A nanobody on a stress responsive A/B barrel domain: notebook on one interface

The target is a stress responsive A/B barrel domain from Bacteroidia, and the binder is a nanobody. The site poses a mixed chemical problem. Its middle is helical and mostly nonpolar, with small or modest side chains: target Pro76, Val79, Ala80, Ala83 and Ile84. Around these stand charged residues, among them target Lys22, Lys28, Glu70, Asp77 and Arg86, while a loop contributes target Lys11, Ala12 and Phe13. A binder has to cover the greasy part without burying charges that lack a partner.

Every structure and every outcome below is computed by a structure prediction model; no experiment has tested any of them.

Target sequence: MIKHLVLFKLKAFATEAAKTAKLNEIKKSLEALPATIKVIKSLEVGINVNPDEDYDIALSVEVETMDDLEIYAKHPDHVACGAILRAVMQSRACVDYLI

Starting binder sequence: QVQLVETGGGLVQAGGSLRLSCAASGNFLRIEMMGWYRQAPGKQRELVAAITSEGVIIYADSVQGRFTISRDNAKNAVYLQMNSLTPEDTAVYFCNAAVPSEEKRYGFEDYWGQGTQVTVSS

Folding the sequences together gives this model.
């Protein structure tokens, strides 16, 4: 089993309301993926609640193998979700590990 | 090594329509995703619509039902039909193409056009 853990930091927004709305949009789009991407064994999206920490949102995905991770990453629905992030993402960090 | 050329911007009255076109050229194996983004003065660039090579489409909530994206894979072109335009649609519209990265197995490289101005007068 592979855990795919990703952190995203968004660019600056003019208001906190606009940033919160965007984070909720990203969360909703990512949470829809298990319905169509069958290699996903579990998926969780968390929005940061600690103002002292730098990253804004976390994605946790479990897949069985590294080959399944590639199927997930290249899946058209996952690629489409990436379109939302491309406009607003400042940085991304990722670790993939065995569980 | 992807070049994107946008056309179709301009000035239009509220309630009107415009059609944006973008064609990609250059050295690439395939373009996985093409789309339109916009940036109004003082705001972040935001997604308007995007479409994958397999035909999966995503729209921003603010344009759903008014805008239609389509793609011609043979021409590597993407189109945006914009109907029922309002002054809030005023922005520079950028074409985007996402190409599989040569350096990362799962990654994409983003390419952007120079933008075309859309102005909707009240």
């Amino acid at each position: 089993m592979i855990k795919h853990l990703v952190l995203f930091k968004l660019k600056a927004f003019a208001t906190e309301a606009a940033k919160t709305a965007k984070l909720n949009e990203i969360k909703k789009s990512l949470e829809a993926l298990p319905a169509t991407i069958k290699v996903i064994k579990s998926l969780e999206v968390g929005i940061n609640v600690n103002p002292d920490e730098d990253y804004d949102i976390a994605l946790s995905v479990e897949v069985e193998t590294m080959d399944d991770l590639e199927i997930y990453a290249k899946h058209p629905d996952h690629v489409a979700c990436g379109a939302i992030l491309r406009a607003v993402m400042q940085s991304r960090a990722c670790v993939d590990y065995l569980i | 090594q992807v070049q994107l050329v946008e056309t179709g911007g301009g000035l239009v009255q509220a309630g009107g329509s415009l059609r944006l076109s973008c064609a990609a050229s250059g050295n690439f194996l395939r373009i996985e995703m093409m789309g339109w983004y916009r940036q109004a003065p003082g705001k972040q660039r935001e997604l308007v619509a995007a479409i994958t090579s397999e035909g999966v489409i995503i729209y921003a909530d603010s344009v759903q039902g008014r805008f239609t994206i389509s793609r011609d894979n043979a021409k590597n072109a993407v189109y945006l039909q914009m109907n029922s335009l309002t002054p809030e649609d005023t922005a520079v519209y950028f074409c985007n193409a996402a190409v599989p990265s040569e350096e990362k197995r799962y990654g994409f490289e983003d390419y952007w056009g120079q933008g075309t101005q859309v102005t909707v007068s009240s």

Residues are numbered sequentially along each chain, so the binder's numbers do not follow an antibody numbering scheme.

In the starting model, binder Met33 in CDR1 covers target Val79, Ala80 and Ala83. In CDR2, binder Thr52, Glu54 and Val56 rest on target Pro76, and Ile58 on target Ile84. In CDR3, binder Arg105 pairs with target Glu70, Phe108 covers target Val79, and Asp110 forms a salt bridge with target Arg86. Framework residues Tyr37, Gln44 and Leu47 also take part. This binder is the first template; a mutant replaces it only when its predicted binding is better.

1. With Thr52 to Tyr and Arg105 to His, the association of this binder with the target is predicted to deteriorate, and the template stays. In the template, Thr52 rests on target Pro76 and Arg105 pairs with target Glu70. In the mutant, neither new side chain has a placement that can be trusted. A bulky ring at 52 and a weaker positive charge at 105 may both disturb the fit, but the pair cannot be separated.

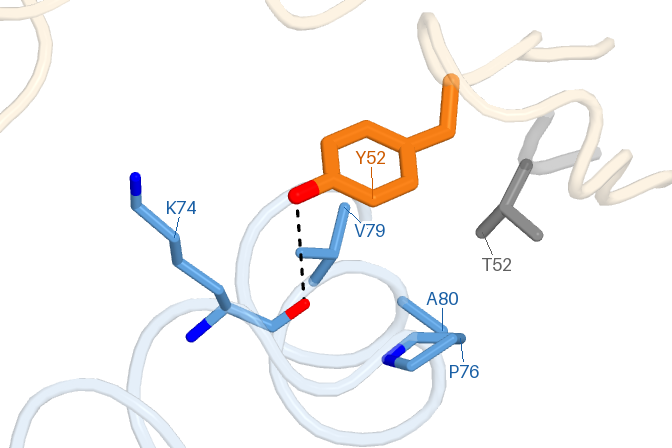
Close-up of Thr52 to Tyr, with the old side chain gray, the new one orange and target Lys74, Pro76, Val79 and Ala80 blue. Here and below, any dashes link polar atoms that lie close in one sampled model; a bond that most other predictions lack is treated as absent in the text.

2. Shown here is the binder carrying Phe108 to Tyr, which is predicted to match the template in binding the target; the template is kept. Phe108, in CDR3, lies against target Val79, and Tyr108 does the same. The replacement adds a hydroxyl but keeps the aromatic ring, which probably explains why so little changes.

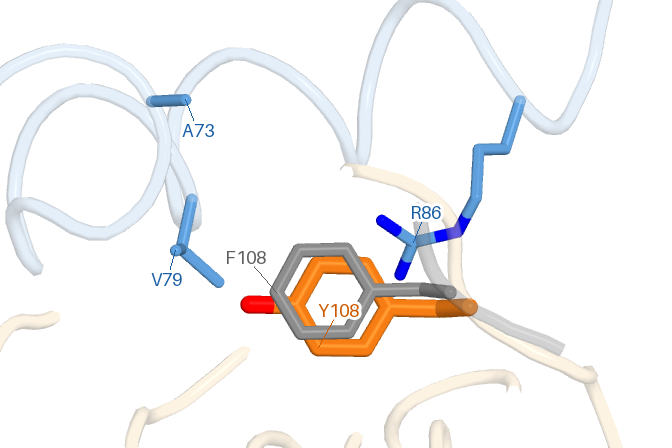
Close-up of Phe108 to Tyr, with target Ala73, Val79 and Arg86.

3. Introducing Ala98 to Thr is predicted to leave binding to the target intact, and the template does not change. Ala98, in CDR3, only grazes target Arg86, and so does Thr98. Elsewhere, binder Met33 no longer packs against target Ala80. The replacement is small and sits at a light contact, so a muted effect is plausible.

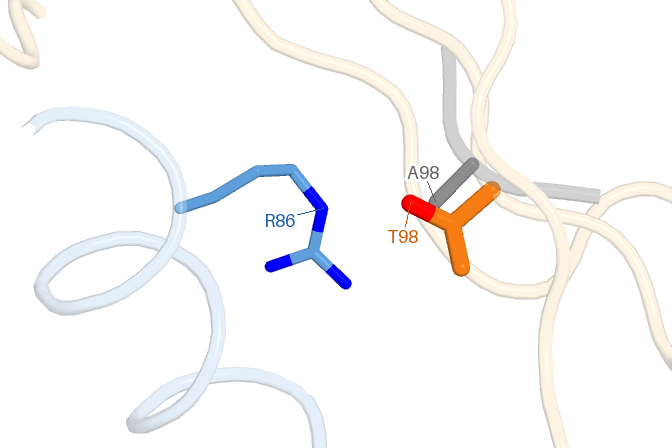
Close-up of Ala98 to Thr, with target Arg86.

4. Binding to the target is examined for the mutant with Met33 to Leu and Val56 to Thr, and the predicted result is a gain over the template. Both replacements are carried forward. Leu33 touches target Val79, Ala80 and Ala83 more lightly than Met33 does, and also grazes Arg86. Thr56 keeps the packing on target Pro76 and adds Asp77, where a small polar side chain plausibly suits the mixed surroundings. Binder Glu46 now pairs with target Lys22, and binder Asp61 with target Lys28, although Asp61 also comes near the like-charged target Glu25. The gain belongs to the pair, not to either replacement alone.

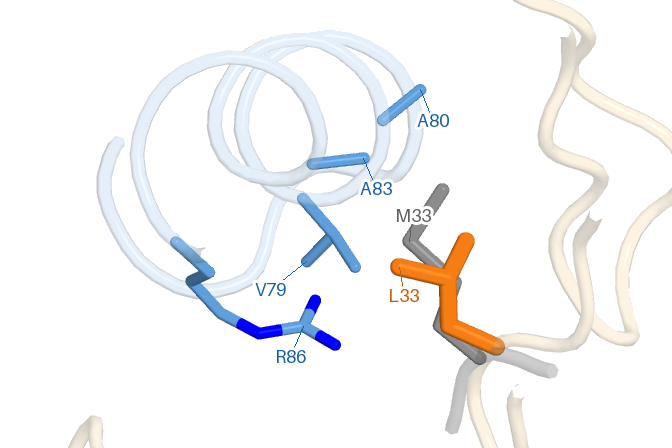
Close-up of Met33 to Leu, with target Val79, Ala80, Ala83 and Arg86.

5. With Glu54 to Tyr and Tyr59 to Asn, the association of this binder with the target is predicted to deteriorate badly; the template holds. In CDR2, Tyr54 still rests on target Pro76, as Glu54 does. Tyr59 grazes target Glu25, whereas Asn59 has no lasting contact. The larger differences lie nearby: Thr56 leaves target Pro76, and the salt bridges from binder Glu46 to target Lys22 and from binder Asp61 to target Lys28 disappear. The bulk of Tyr54 may push CDR2 out of place, but Asn59 could share the blame.

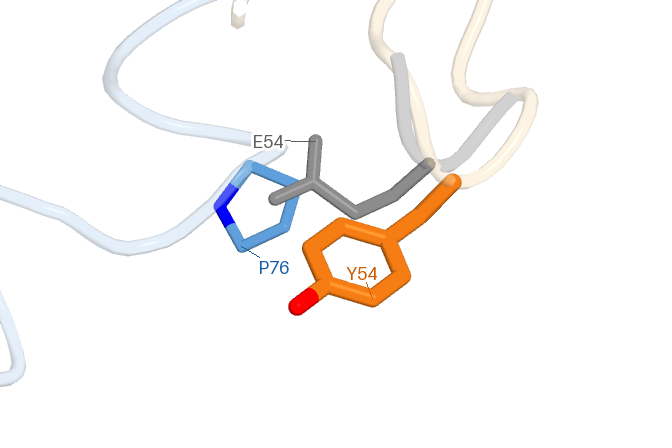
Close-up of Glu54 to Tyr, with target Pro76.

6. Shown here is the binder carrying Tyr106 to Val and Phe108 to Ile, which is predicted to underperform the template in binding the target, so the template remains. Tyr106 lies on target Ala73; Val106 covers Ala73 and Leu69. Ile108 merely grazes target Val79 and Arg86, where Phe108 packs on Val79. Binder Arg105 gains target Met66 and a salt bridge with Asp67, yet Thr56 loses Pro76 and Asp77, and Glu46 loses Lys22. Losing two aromatic rings probably weakens the CDR3 packing, though the share of each is unknown.

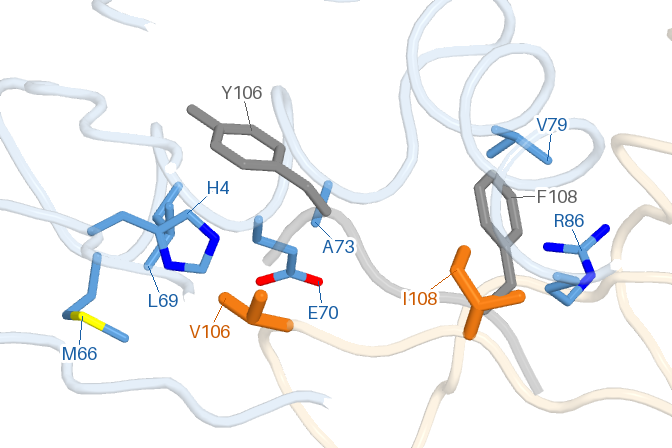
Close-up of Tyr106 to Val and Phe108 to Ile, the old binder laid onto the new pose, with target His4, Met66, Leu69, Glu70, Ala73, Val79 and Arg86.

7. Introducing Leu33 to Ile and Arg105 to Lys is predicted to leave binding to the target intact; the template carries on. Ile33 packs on target Val79, while Leu33 only brushes Val79, Ala80, Ala83 and Arg86. Lys105 keeps the positive charge but just grazes target Glu70, so the salt bridge made by Arg105 is gone. Leu and Ile are similar in size and greasiness, which fits the small net change, though one replacement could be masking the other.

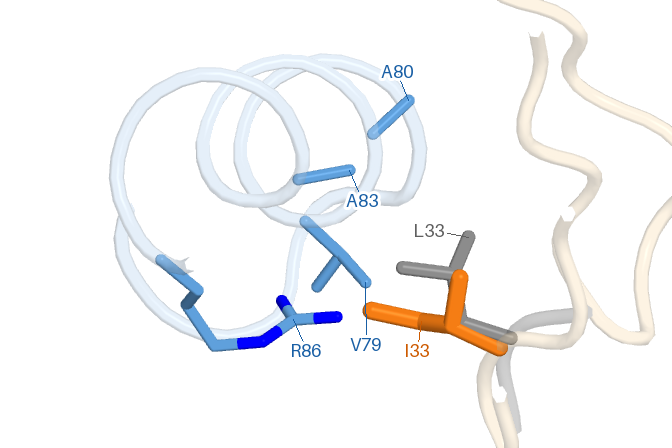
Close-up of Leu33 to Ile, with target Val79, Ala80, Ala83 and Arg86.

8. Binding to the target is examined for the mutant with Ile58 to Lys and Glu109 to Asp, and the predicted result is a gain over the template. Both replacements join the template. Ile58, in CDR2, packs on target Ala80 and Ile84. Lys58 keeps both contacts and adds a hydrogen bond to target Ser29, so its long chain plausibly serves the greasy surface while its charged end meets a polar partner. Residue 109 has no lasting target contact before or after. Elsewhere, binder Arg45 gains target Ala87 and Phe108 gains Arg86, while Asp61 gives up its salt bridge with Lys28 and its closeness to Glu25. Lys58 offers the clearer explanation, but the pair is untested singly.

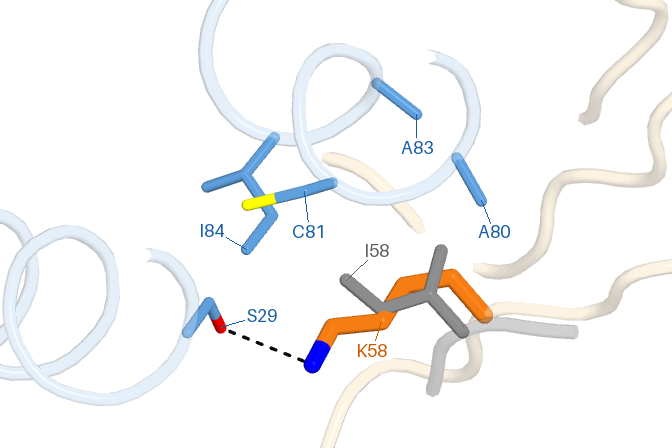
Close-up of Ile58 to Lys, with target Ser29, Ala80, Cys81, Ala83 and Ile84.

9. With Leu33 to Phe and Tyr106 to Leu, the association of this binder with the target is predicted to deteriorate badly, and the template stays. Leu33 packs on target Val79 and Ala83; Phe33 covers both and adds Arg86. Leu106 keeps Tyr106's contacts with target Leu69, Glu70 and Ala73. The damage appears in CDR2, where Thr52 loses Ala80, Glu54 loses Pro76, and Lys58 loses its hydrogen bond to Ser29. The larger Phe33 may force this shift, but Leu106 cannot be excluded.

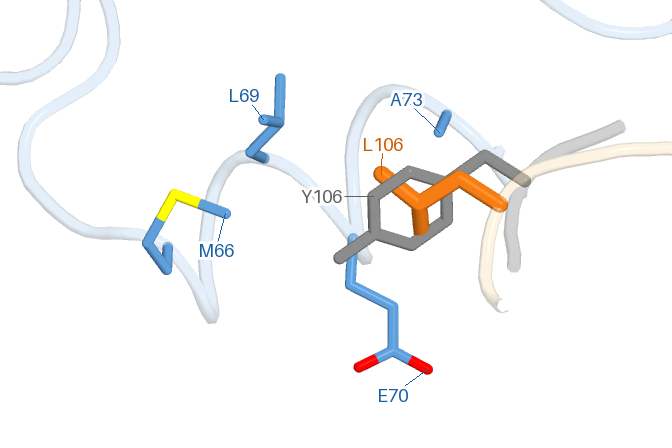
Close-up of Tyr106 to Leu, with target Met66, Leu69, Glu70 and Ala73.

10. Shown here is the binder carrying Thr52 to Arg, which is predicted to underperform the template by a wide margin in binding the target; the template is retained. Thr52 nestles against target Pro76, Val79 and Ala80. The model gives Arg52 no dependable position. Being the only replacement, it accounts for the loss: a long, charged side chain is probably a poor substitute for a small one beside these nonpolar residues.

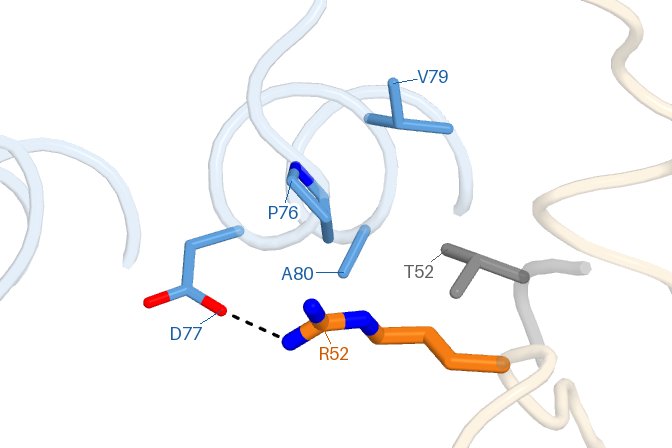
Close-up of Thr52 to Arg, with target Pro76, Asp77, Val79 and Ala80.

11. Introducing Glu54 to Asp and Lys58 to Glu is predicted to lower binding to the target severely, and the template is unchanged. The whole binder shifts. Asp54 grazes target Ala80 instead of resting on Pro76. Glu58 gives up Ser29, Ala80 and Ile84 for a salt bridge with target Lys22 and packing on Ala87. Framework contacts suffer too: Tyr37 loses its hydrogen bond to the backbone of target Ala83, and Gln44 loses the one to the backbone of Ala12. Reversing the charge at 58 likely draws that side chain toward Lys22, though the shorter Asp54 may contribute.

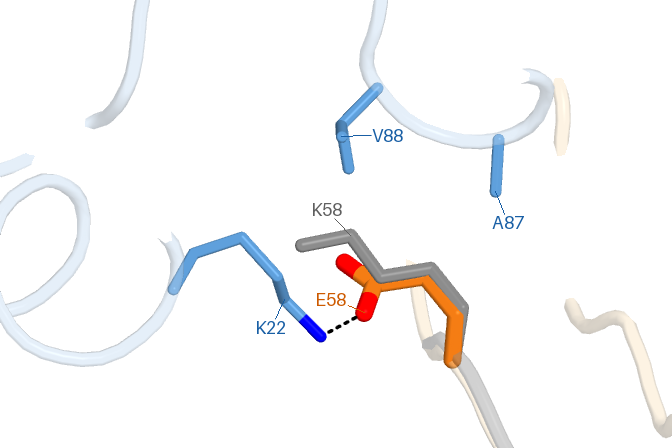
Close-up of Lys58 to Glu, the old binder laid onto the new pose, with target Lys22, Ala87 and Val88.

12. Binding to the target is examined for the Asn96 to Asp mutant, and the predicted result is a loss relative to the template, which stays in place. Asn96, in CDR3, grazes target Arg86; Asp96 makes no lasting contact, despite its opposite charge. Binder Arg105 also loses its salt bridge with target Glu70, while Asp61 regains one with Lys28. These contacts do not clearly explain the result.

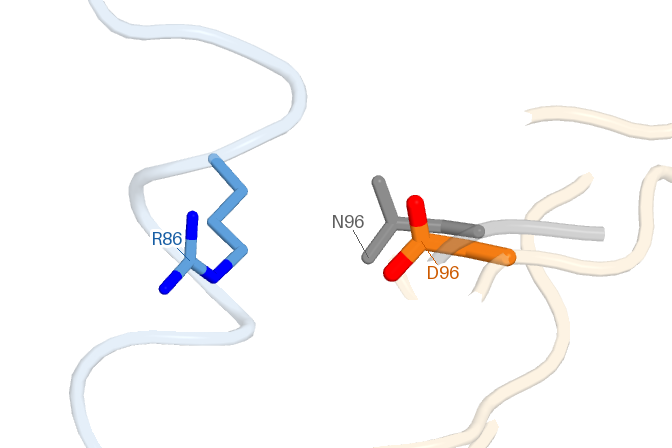
Close-up of Asn96 to Asp, with target Arg86.

13. With Lys58 to Val and Asp110 to Glu, the association of this binder with the target is predicted to deteriorate badly; the template remains. Val58 keeps target Ala80 but loses Ile84 and the hydrogen bond to Ser29, as expected of a shorter, nonpolar side chain. Glu110 preserves the salt bridge with target Arg86 and packs on it as well. Binder Glu32 gains Val79 and Asn96 gains a hydrogen bond to Arg86, but Gln44 loses Phe13, Arg45 loses Ala87, and Thr52 loses Ala80. The two replacements remain entangled.

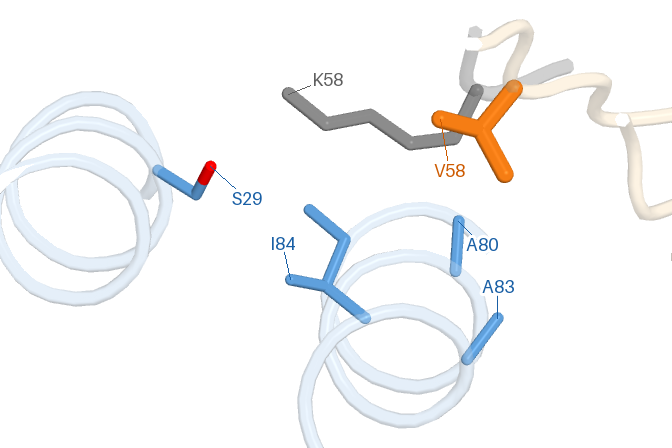
Close-up of Lys58 to Val, with target Ser29, Ala80, Ala83 and Ile84.

14. Shown here is the binder carrying Glu54 to Ile and Thr56 to Phe, which is predicted to fall far short of the template in binding the target, so nothing is carried forward. Both new side chains still rest on target Pro76, just as Glu54 and Thr56 do. Their neighbor Thr52, however, loses target Val79 and Ala80. The added bulk of Phe56 may wedge CDR2 away from the helix, but Ile54 changes at the same time.

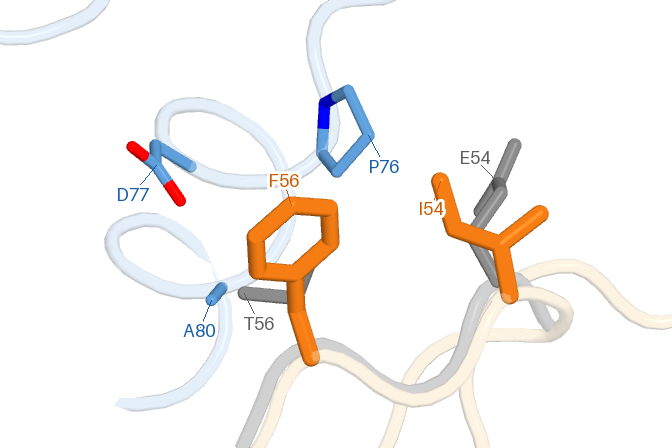
Close-up of Thr56 to Phe and Glu54 to Ile, with target Pro76, Asp77 and Ala80.

15. Introducing Thr56 to Arg and Ala98 to Trp is predicted to lower binding to the target severely, and the template is kept. Arg56 trades packing on target Pro76 for a salt bridge with Asp77. Trp98 reaches target Val79, Gly82, Ala83 and Arg86, where Ala98 touches only Arg86. Even so, binder Leu33 loses Ala83, Gln44 loses Phe13, and Arg45 loses Ala87. Trp98 is much larger than Ala98 and probably displaces its neighbors; Arg56 may add to the harm.

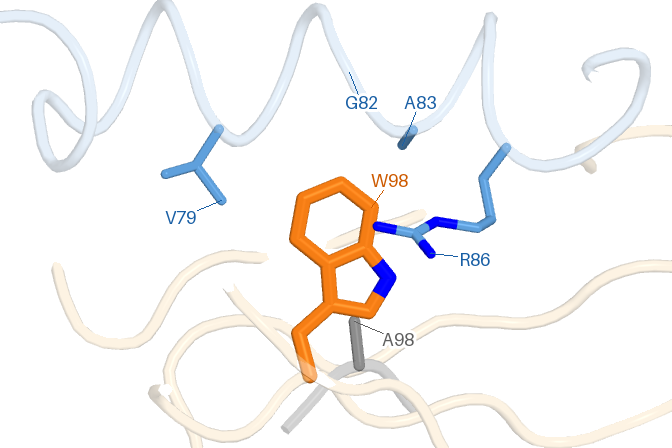
Close-up of Ala98 to Trp, with target Val79, Gly82, Ala83 and Arg86.

16. Binding to the target is examined for the mutant with Glu102 to Arg and Phe108 to Thr, and the predicted result is a loss relative to the template, which stands. Residue 102 has no lasting target contact in either form. Phe108 packs on target Val79 and Arg86; Thr108 replaces this with a hydrogen bond to Arg86. Leu33 gains packing on Arg86. The smaller, more polar Thr108 plausibly covers too little nonpolar surface, although the charge reversal at 102 could also matter.

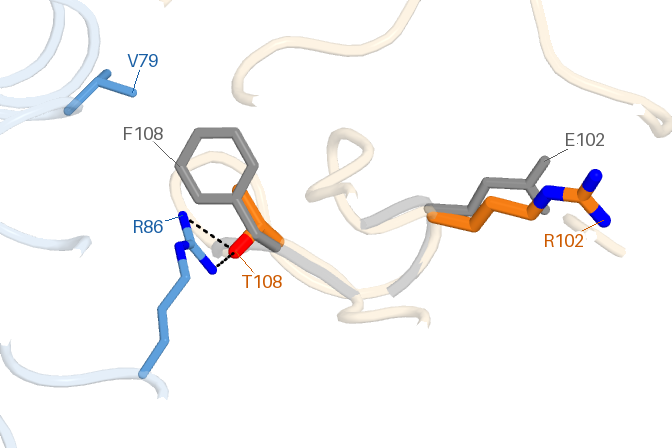
Close-up of Phe108 to Thr and Glu102 to Arg, with target Val79 and Arg86.

17. With Leu33 to Phe and Asp110 to Glu, the association of this binder with the target is predicted to deteriorate badly, and the template does not move. Phe33 keeps Leu33's contacts with target Val79 and Ala83 and adds Arg86. Glu110 holds the salt bridge with Arg86 and packs on it. Meanwhile Arg45 loses Ala87, Leu47 loses Ile84, and Thr52 loses Ala80. The extra size of both side chains may unsettle the surrounding fit, but their effects are not separated.

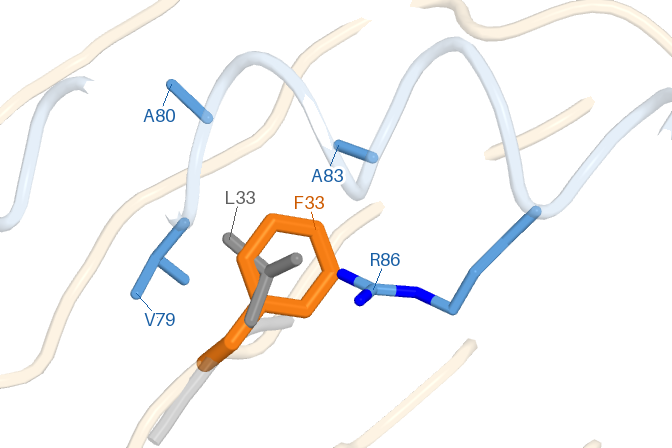
Close-up of Leu33 to Phe, with target Val79, Ala80, Ala83 and Arg86.

18. Shown here is the binder carrying Lys58 to Gln and Phe108 to Trp, which is predicted to underperform the template in binding the target; the template stays. Gln58 retains the hydrogen bond to target Ser29 and the packing on Ala80 and Ile84, but not the positive charge. Trp108 keeps target Val79 and loses Arg86. Leu33 loses Ala83, and binder Asp61 now crowds the like-charged target Glu25, with a hydrogen bond from its backbone. That crowding may be costly, though neither replacement can be singled out.

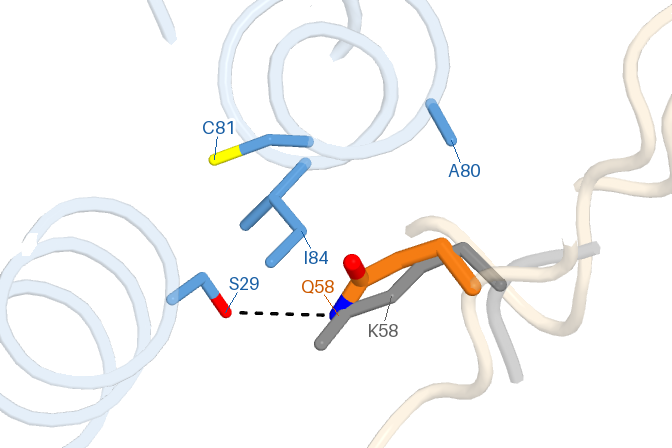
Close-up of Lys58 to Gln, with target Ser29, Ala80, Cys81 and Ile84.

19. Introducing Phe108 to Leu is predicted to raise binding to the target, and the mutant becomes the template. Phe108 packs on target Val79 and Arg86. Leu108 gives up Val79 but stays packed on Arg86, and its backbone forms a hydrogen bond to that residue. Binder Asp110, already in a salt bridge with Arg86, now packs on it too. These added contacts around Arg86 plausibly outweigh the lost ring, and the credit belongs to this single replacement.

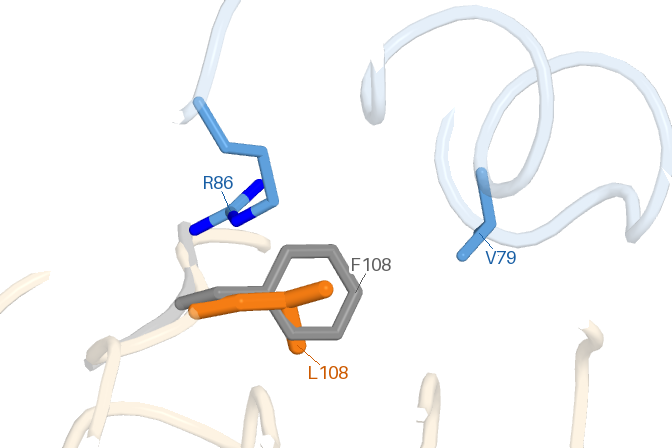
Close-up of Phe108 to Leu, with target Val79 and Arg86.

The last template is the best design overall, and its predicted binding is far better than that of the starting binder. It carries Leu33, Thr56, Lys58, Asp109 and Leu108.

Final binder sequence: QVQLVETGGGLVQAGGSLRLSCAASGNFLRIELMGWYRQAPGKQRELVAAITSEGTIKYADSVQGRFTISRDNAKNAVYLQMNSLTPEDTAVYFCNAAVPSEEKRYGLDDYWGQGTQVTVSS

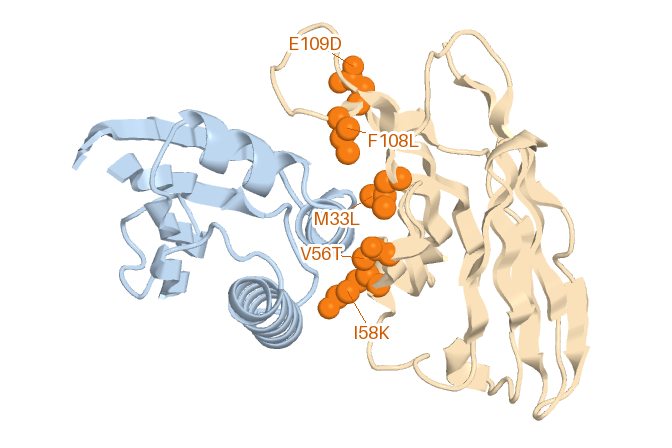
The whole final complex, target pale blue and binder pale orange, with the side chains that differ from the start as orange spheres.

What this target wants from a binder, as far as the predictions go, is a close nonpolar fit framed by well-matched polar contacts. At 33, a medium aliphatic side chain is favored over target Val79 and Ala83; both mutants with Phe33 fare far worse, though each carries a second replacement. At 52, small Thr suits the surface of target Pro76, Val79 and Ala80, and Arg alone is strongly disfavored.

Positions 54 and 56 favor the template's Glu and Thr near target Pro76. Every tested alternative to either falls far behind, always in company. At 58, Lys combines reach, packing and a hydrogen bond to target Ser29; Glu, Val and Gln all come out behind, again with partners.

In CDR3, Tyr106 is best kept over target Glu70, Ala73 and Lys74, with the same caution about paired replacements. Leu108 is favored beside target Arg86; Tyr merely equals Phe there, and Ile, Thr and Trp lose in combinations. Asp110 supplies the matching negative charge for Arg86, and Glu, though it keeps the salt bridge, appears only in losing pairs. Small residues suit 98, and Asn is preferred to Asp at 96. The salt bridge from Arg105 to target Glu70 seems dispensable, since Lys105 gives it up in a mutant that still holds level.

The framework contributes as well: Tyr37 and Gln44 hydrogen-bond to the target's backbone, Leu47 covers Ala83 and Ile84, and Glu46 pairs with Lys22. The predictions therefore favor avoiding oversized side chains and misplaced charges, and they caution that a new contact is no gain if its neighbors lose theirs.